# Designing a minibinder against a C40 family peptidase

The target is a C40 family peptidase from Streptosporangiales, possibly a single domain of it: MNAARQHLGKPYIWGANGPNAFDCSGLVYYVLNQAGIKIGDNTAAGYQMSGKPISGPPQPGDIVFFGQPPTHCGIYIGDGKMIHAPHSGAVVEIDNVAGRSPITFRRFTA

The starting design is an 89-residue minibinder: MSLREELELLMEKLKEKLEKEYPDFEFKLNVQPKYLKKKIVLGVELIIRKRGKKKPYIIAINFNEKYFKSLEEFVKFIEREAKRIIKQQ

The binder's first two strands meet the target around Trp14 and Ser88. Its third strand runs along the target's Thr71, and its second helix reaches the target's loop from Gly99 to Pro102. All structures here are computer models, so every effect on binding is a prediction. Each step changes binder residues in the baseline, the best design so far.

## The strands and the second helix

How does Leu36Gly + Glu45Gly + Pro56Arg fare? It comes out far behind in the prediction, with no reliable binding position. In the baseline, Glu45 on the second strand packs against the target's Trp14 and hydrogen-bonds to its Ser88, which glycine has no side chain to do. Pro56, in a loop, rests on the target's His87, while Leu36 on the first strand only grazes the target. Glycines may also loosen the sheet, but no single change can be blamed.

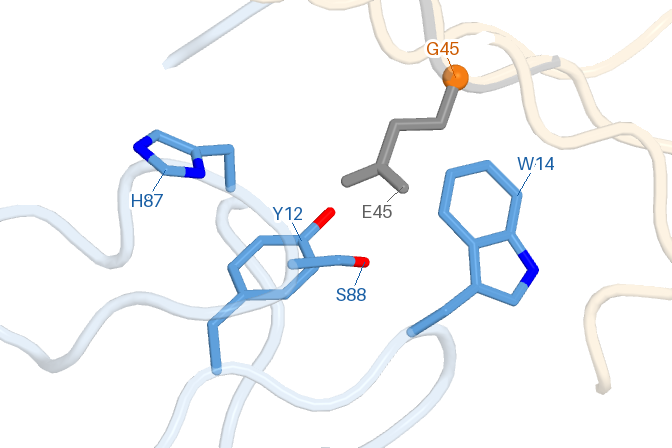
Glu45Gly laid onto the baseline's pose, with the old side chain gray, the new residue orange and the target's Tyr12, Trp14, His87 and Ser88 blue. Dashes in these pictures mark polar contacts in a single prediction; some don't hold up in repeat predictions, and the text doesn't count them.

What happens with Lys55Gln + Gln88Met? The pair falls far behind in the prediction. Loop position 55 only brushes the target either way. On the second helix, Gln88 packs against the target's Arg100 and hydrogen-bonds to Ser101. Methionine keeps the packing but lacks the amide for those bonds, and the binder's Arg84 and Gln89 also lose their contacts.

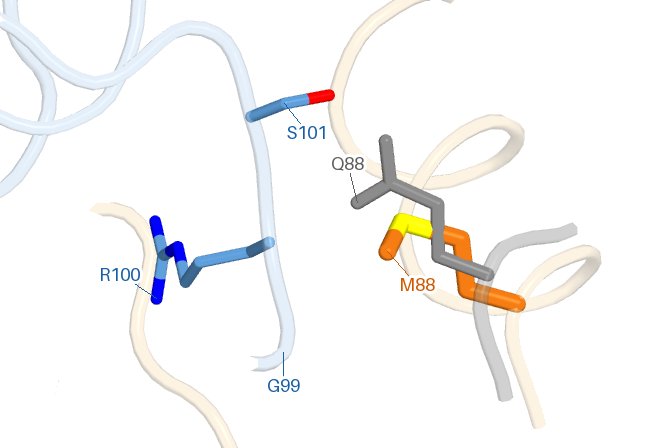
Gln88Met beside the target's Gly99, Arg100 and Ser101.

And Gln88Ile alone? This too comes out far behind in the prediction. Isoleucine hardly reaches the target's Gly99 and Arg100 and makes no bond to Ser101. The binder's Tyr57, Arg84 and Gln89 lose contacts with the same loop, suggesting that glutamine's long, polar side chain helps seat this whole region.

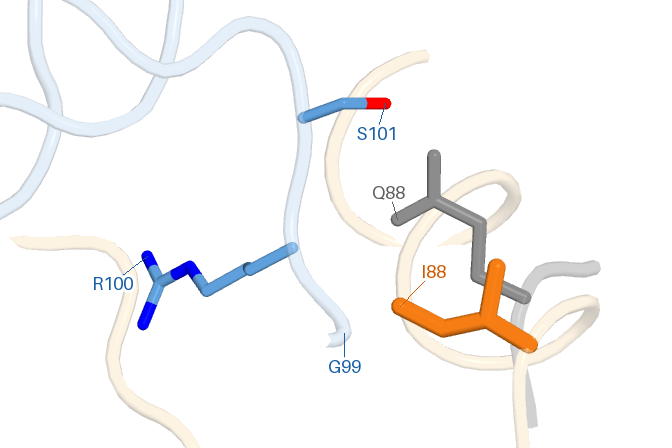
Gln88Ile with the target's Gly99, Arg100 and Ser101.

Where does Gln32Lys + Ile59Tyr + Ile61Pro land? It lands far behind in the prediction, and the model cannot place it with confidence. Gln32 on the first strand normally lies against the target's Trp14. On the third strand, both isoleucines cover the target's Thr71, and Ile61 also meets its Pro69. Tyrosine may crowd this surface and proline may distort the strand, though their effects cannot be separated.

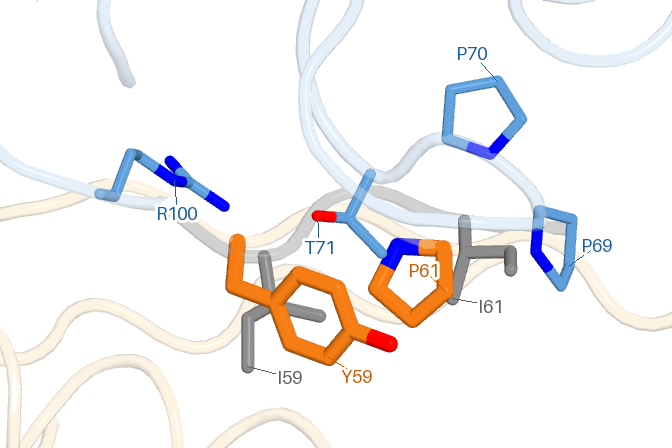
Ile59Tyr + Ile61Pro laid onto the baseline's pose, near the target's Pro69, Pro70, Thr71 and Arg100.

## The loops and nearby positions

How does Tyr35Gln + Lys55Arg + Tyr67Met compare? It comes out ahead in the prediction and becomes the baseline. Where Lys55 skimmed the target's Asp95, arginine packs against it, forms a salt bridge and hydrogen-bonds to the backbone of the target's Asn96 and Ala98. Its broad, charged tip suits such oxygen-rich surroundings. Met67, in another loop, keeps tyrosine's contact with the target's Ala45 and adds Pro69, and the binder's Ala60 now meets the target's Trp14. Position 35 on the first strand stays marginal. The credit belongs to the set.

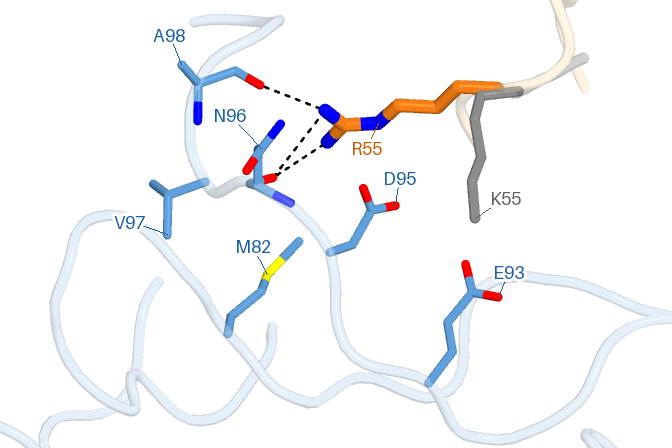
Lys55Arg near the target's Glu93, Asp95, Asn96 and Ala98.

What does Lys37Gly do? It finishes about level in the prediction and is not kept. Both residues merely graze the target's Asp41 from a loop, so lysine's charge apparently contributes little here.

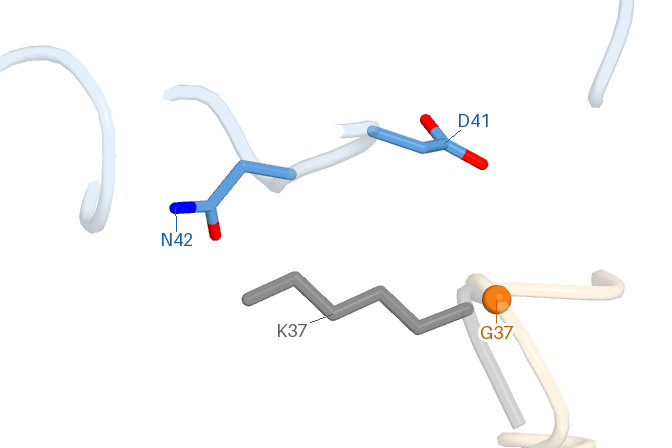
Lys37Gly beside the target's Asp41 and Asn42.

What follows from Pro56Lys + Arg84Gln + Gln88Glu? The variant drops far behind in the prediction. Lys56 still rests on the target's His87, and Glu88 retains glutamine's contacts with its Arg100 and Ser101. On the second helix, position 84 trades packing on the target's Pro102 for a hydrogen bond to Ser101, while the binder's Arg55 stops packing on the target's Asp95. These modest shifts do not readily explain so large a drop.

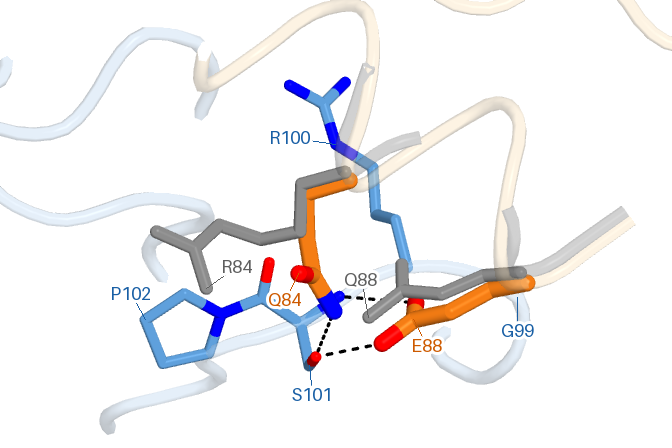
Arg84Gln + Gln88Glu along the target's Gly99, Arg100, Ser101 and Pro102.

How about Lys37Asn + Ile58Leu? The pair is roughly even with the baseline in the prediction and is set aside. Asn37 packs on the target's Asp41 and hydrogen-bonds to its backbone. On the third strand, Leu58 gives up isoleucine's packing on the target's His72 and Pro86, picks up Tyr12, and keeps both the His87 contact and a backbone hydrogen bond to Arg100. The shifts may cancel, or may each matter little.

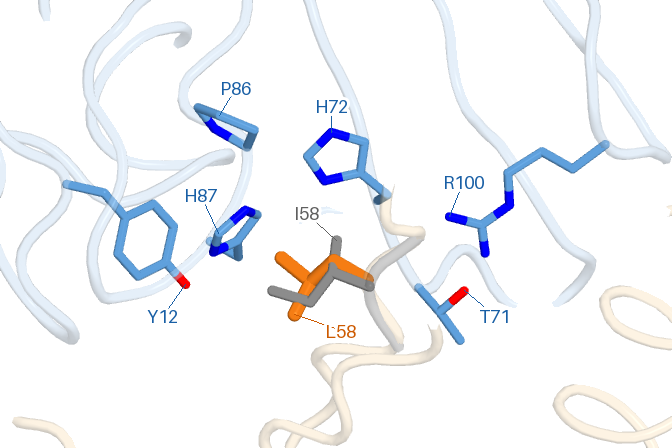
Ile58Leu among the target's Tyr12, His72, Pro86, His87 and Arg100.

## The first strand and its surroundings

Where does Leu7Phe + Leu36Ser stand? It comes out behind in the prediction. Position 7, on the first helix, has no lasting target contact with either residue. In this baseline Leu36 packs against the target's Asp41 and Asn42, a contact the small serine loses. The backbone hydrogen bond from the binder's Pro33 to the target's Trp14 also disappears. The first strand may be less well seated, though phenylalanine could also disturb the fold.

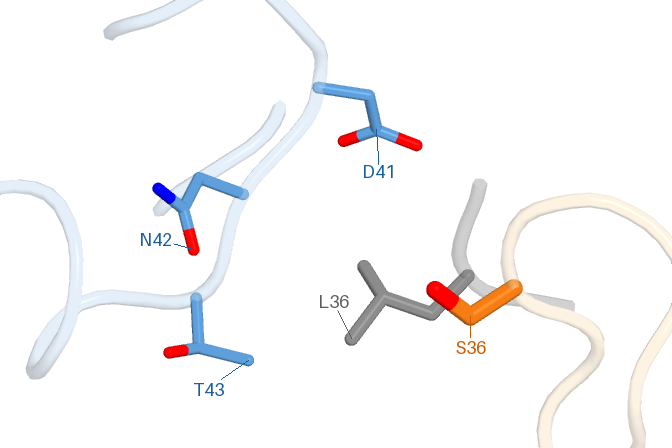
Leu36Ser near the target's Asp41, Asn42 and Thr43.

What is the effect of Asn30Gln + Asn62Glu? This pair moves ahead in the prediction and is carried forward. Position 30 on the first strand still only brushes the target's Ser88. On the third strand, Glu62 packs against the target's Thr43, which the shorter asparagine scarcely reached, while the binder's Ala60 loses its contact with the target's Trp14. Extra reach is a plausible benefit, but neither change is tested alone.

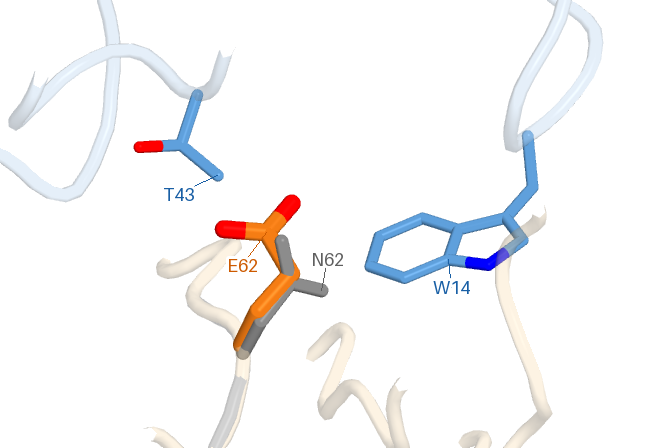
Asn62Glu with the target's Trp14 and Thr43.

How does Lys34Ile + Ile58His do? It ends up behind in the prediction. Lys34, on the first strand, packs on the target's Trp14 and Gly15 and forms a salt bridge with Asp23. Isoleucine keeps only the Trp14 contact, and the binder's Pro33 loses its backbone bond. His58 preserves the old contacts and adds hydrogen bonds to the target's His72 and Pro86 backbone. Those additions do not rescue the pair, which may suffer from the missing charge at 34.

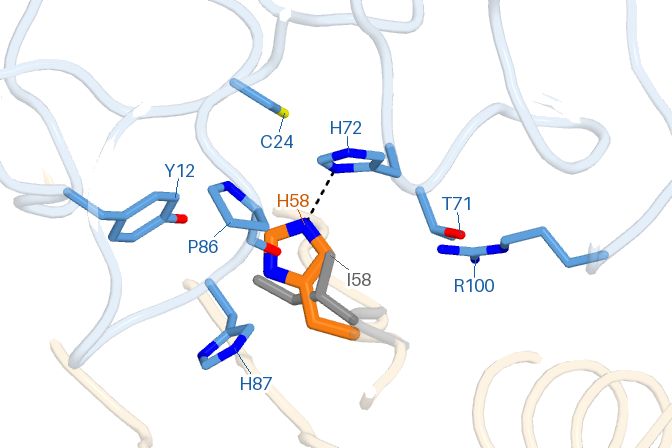
Ile58His among the target's Tyr12, His72, Pro86, His87 and Arg100.

## The second helix and the Trp14 patch

What does Glu81Leu bring? It comes out far behind in the prediction, without a dependable placement on the target. Glu81, on the second helix, only skims the target's Gly67, so its contacts do not explain the result. Its charge might support the binder's own fold.

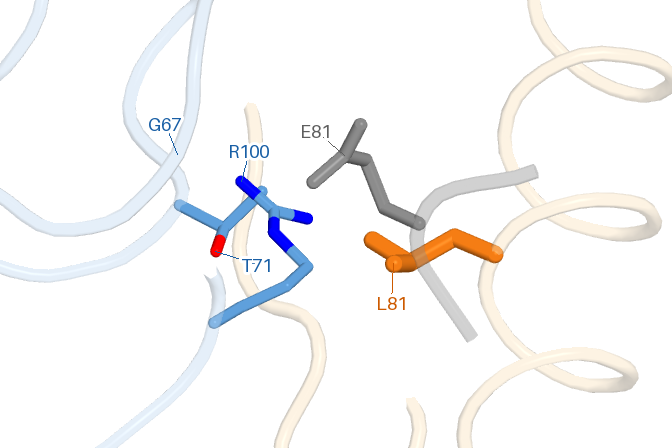
Glu81Leu near the target's Gly67, Thr71 and Arg100.

How does Lys34His compare? It falls behind in the prediction. Histidine still packs on the target's Trp14 and Gly15 and adds a hydrogen bond to Trp14, but the salt bridge to Asp23 is gone. The binder's Glu62 also loses touch with the target's Thr43. Both replacements for Lys34 are shorter and largely uncharged, which suggests that reaching the target's Asp23 with a positive charge matters.

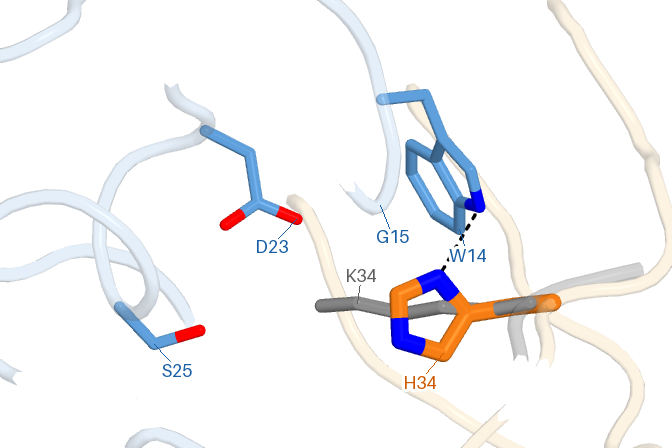
Lys34His with the target's Trp14, Gly15, Asp23 and Ser25.

And Pro33Tyr? It comes out about level in the prediction, so proline stays. This first-strand position hydrogen-bonds to the target's Trp14 through its backbone, which tyrosine does too. The side chain seems to have little part in the interface.

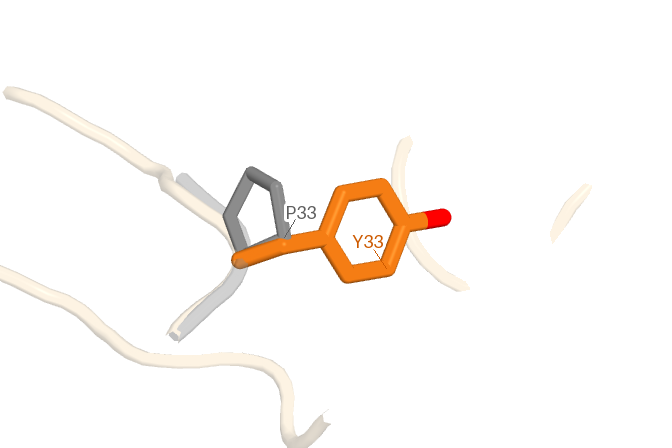
Pro33Tyr, with no target residue close enough to be drawn.

What happens with Glu45Ile? The design lands far behind in the prediction. Isoleucine still packs on the target's Trp14, but it cannot replace glutamate's hydrogen bonds to the side chain and backbone of Ser88. The binder's Tyr57 and Ile58 also lose packing on the target's Arg100 and His72, respectively. Hydrophobic contact alone appears insufficient here.

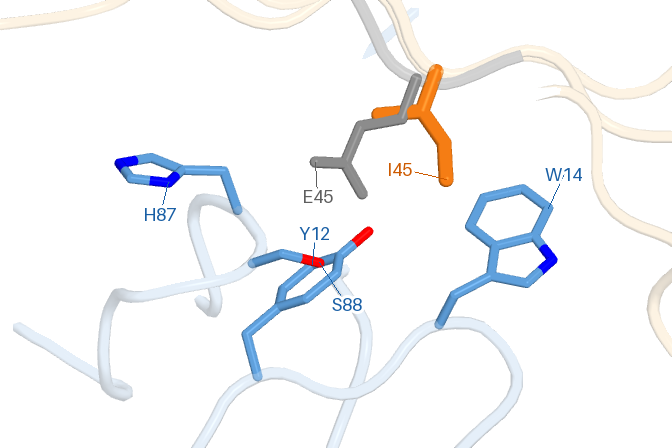
Glu45Ile among the target's Tyr12, Trp14, His87 and Ser88.

## Around the second and third strands

How does Arg55Tyr + Phe77Ala fare? It comes out far behind in the prediction. Neither new residue holds a steady contact. Tyrosine forfeits arginine's salt bridge to the target's Asp95 and its bonds to the nearby backbone. On the second helix, alanine is too small to cover the target's Gln68, Pro69 and Thr71 as Phe77 does. Either loss, or both, could account for the drop.

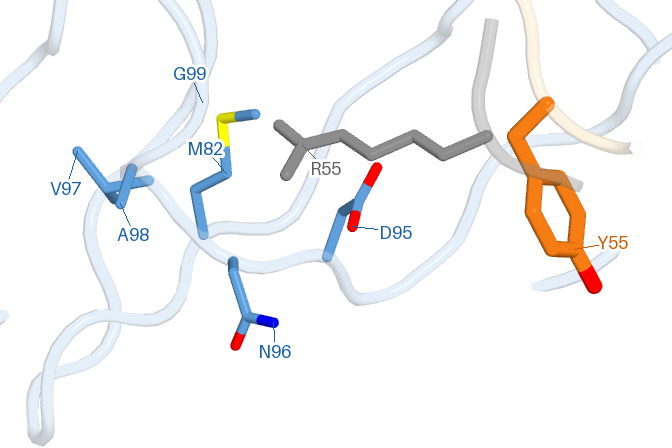
Arg55Tyr near the target's Asp95, Asn96, Ala98 and Gly99.

Where does Ile58Ala land? It comes out ahead in the prediction and becomes the baseline. Alanine keeps the backbone hydrogen bond to the target's Arg100 but gives up all packing on Tyr12, His72, Pro86 and His87. The binder's Arg55 also loses its bond to the target's Ala98. The contacts do not explain the gain, although a small side chain might let the strand settle with less crowding.

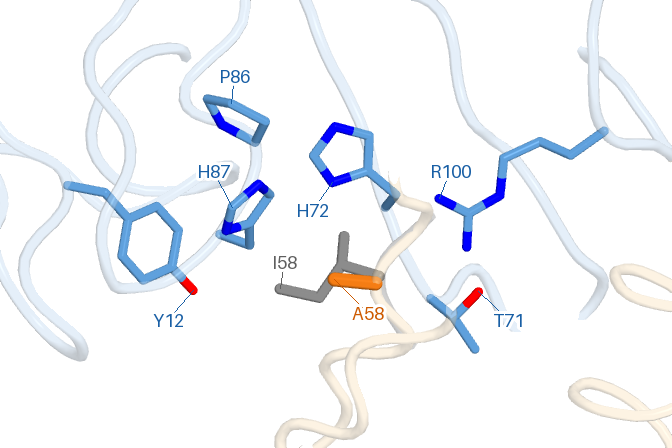
Ile58Ala among the target's Tyr12, His72, Pro86, His87 and Arg100.

What does Glu45Asp do? It drops far behind in the prediction, and no trustworthy binding position emerges. Aspartate has the same charge but is one carbon shorter, probably too short to lie against the target's Trp14 and still bond to Ser88. Together with glycine and isoleucine, it suggests that this position needs both reach and a polar tip.

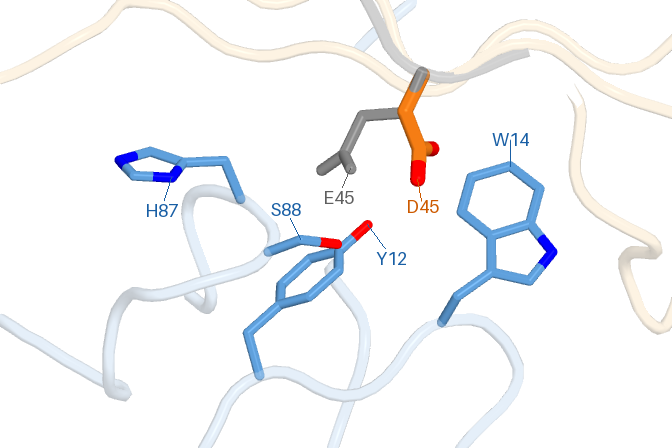
Glu45Asp laid onto the baseline's pose, near the target's Tyr12, Trp14, His87 and Ser88.

## What the target wants

The best design carries Asn30Gln + Tyr35Gln + Lys55Arg + Ile58Ala + Asn62Glu + Tyr67Met. It comes out far ahead of the start in the prediction, with a confidently modeled interface.

Its sequence is: MSLREELELLMEKLKEKLEKEYPDFEFKLQVQPKQLKKKIVLGVELIIRKRGKKRPYAIAIEFNEKMFKSLEEFVKFIEREAKRIIKQQ

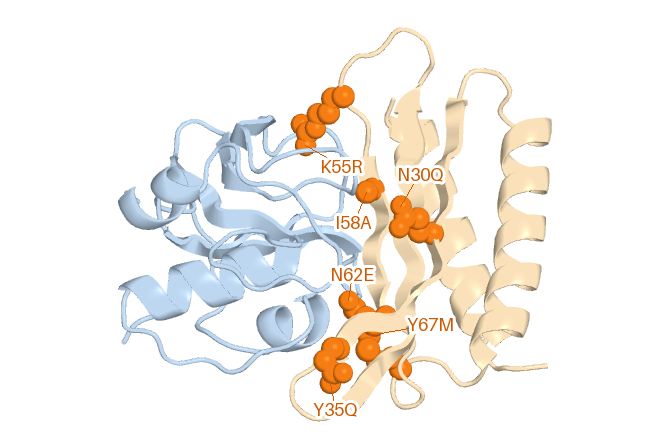
The final complex, with the target pale blue, the binder pale orange and the side chains that differ from the start shown as orange spheres.

The predictions favor long, polar side chains at a few anchor points. Single changes support Glu45 for the target's Trp14 and Ser88, Lys34 for its Asp23, and Gln88 for its Arg100 and Ser101. Arg55 facing the target's Asp95 fits the same pattern, though it is only tested alongside other changes.

Grouped changes also point to keeping the hydrophobic Ile59, Ile61, Met67 and Phe77 against the target's Pro69 and Thr71 region, with Glu62 reaching its Thr43. The binder's third strand holds backbone hydrogen bonds to the target's Thr71 and Arg100, and a small residue is favored at 58. Binder positions 33 and 37 tolerate the replacements tried.

The predictions argue against shortening Glu45, removing the charge at 34, or putting hydrophobic residues at 45, 81 or 88. They also caution against glycine or proline within the contacting strands, and against assuming that more contacts make a better design.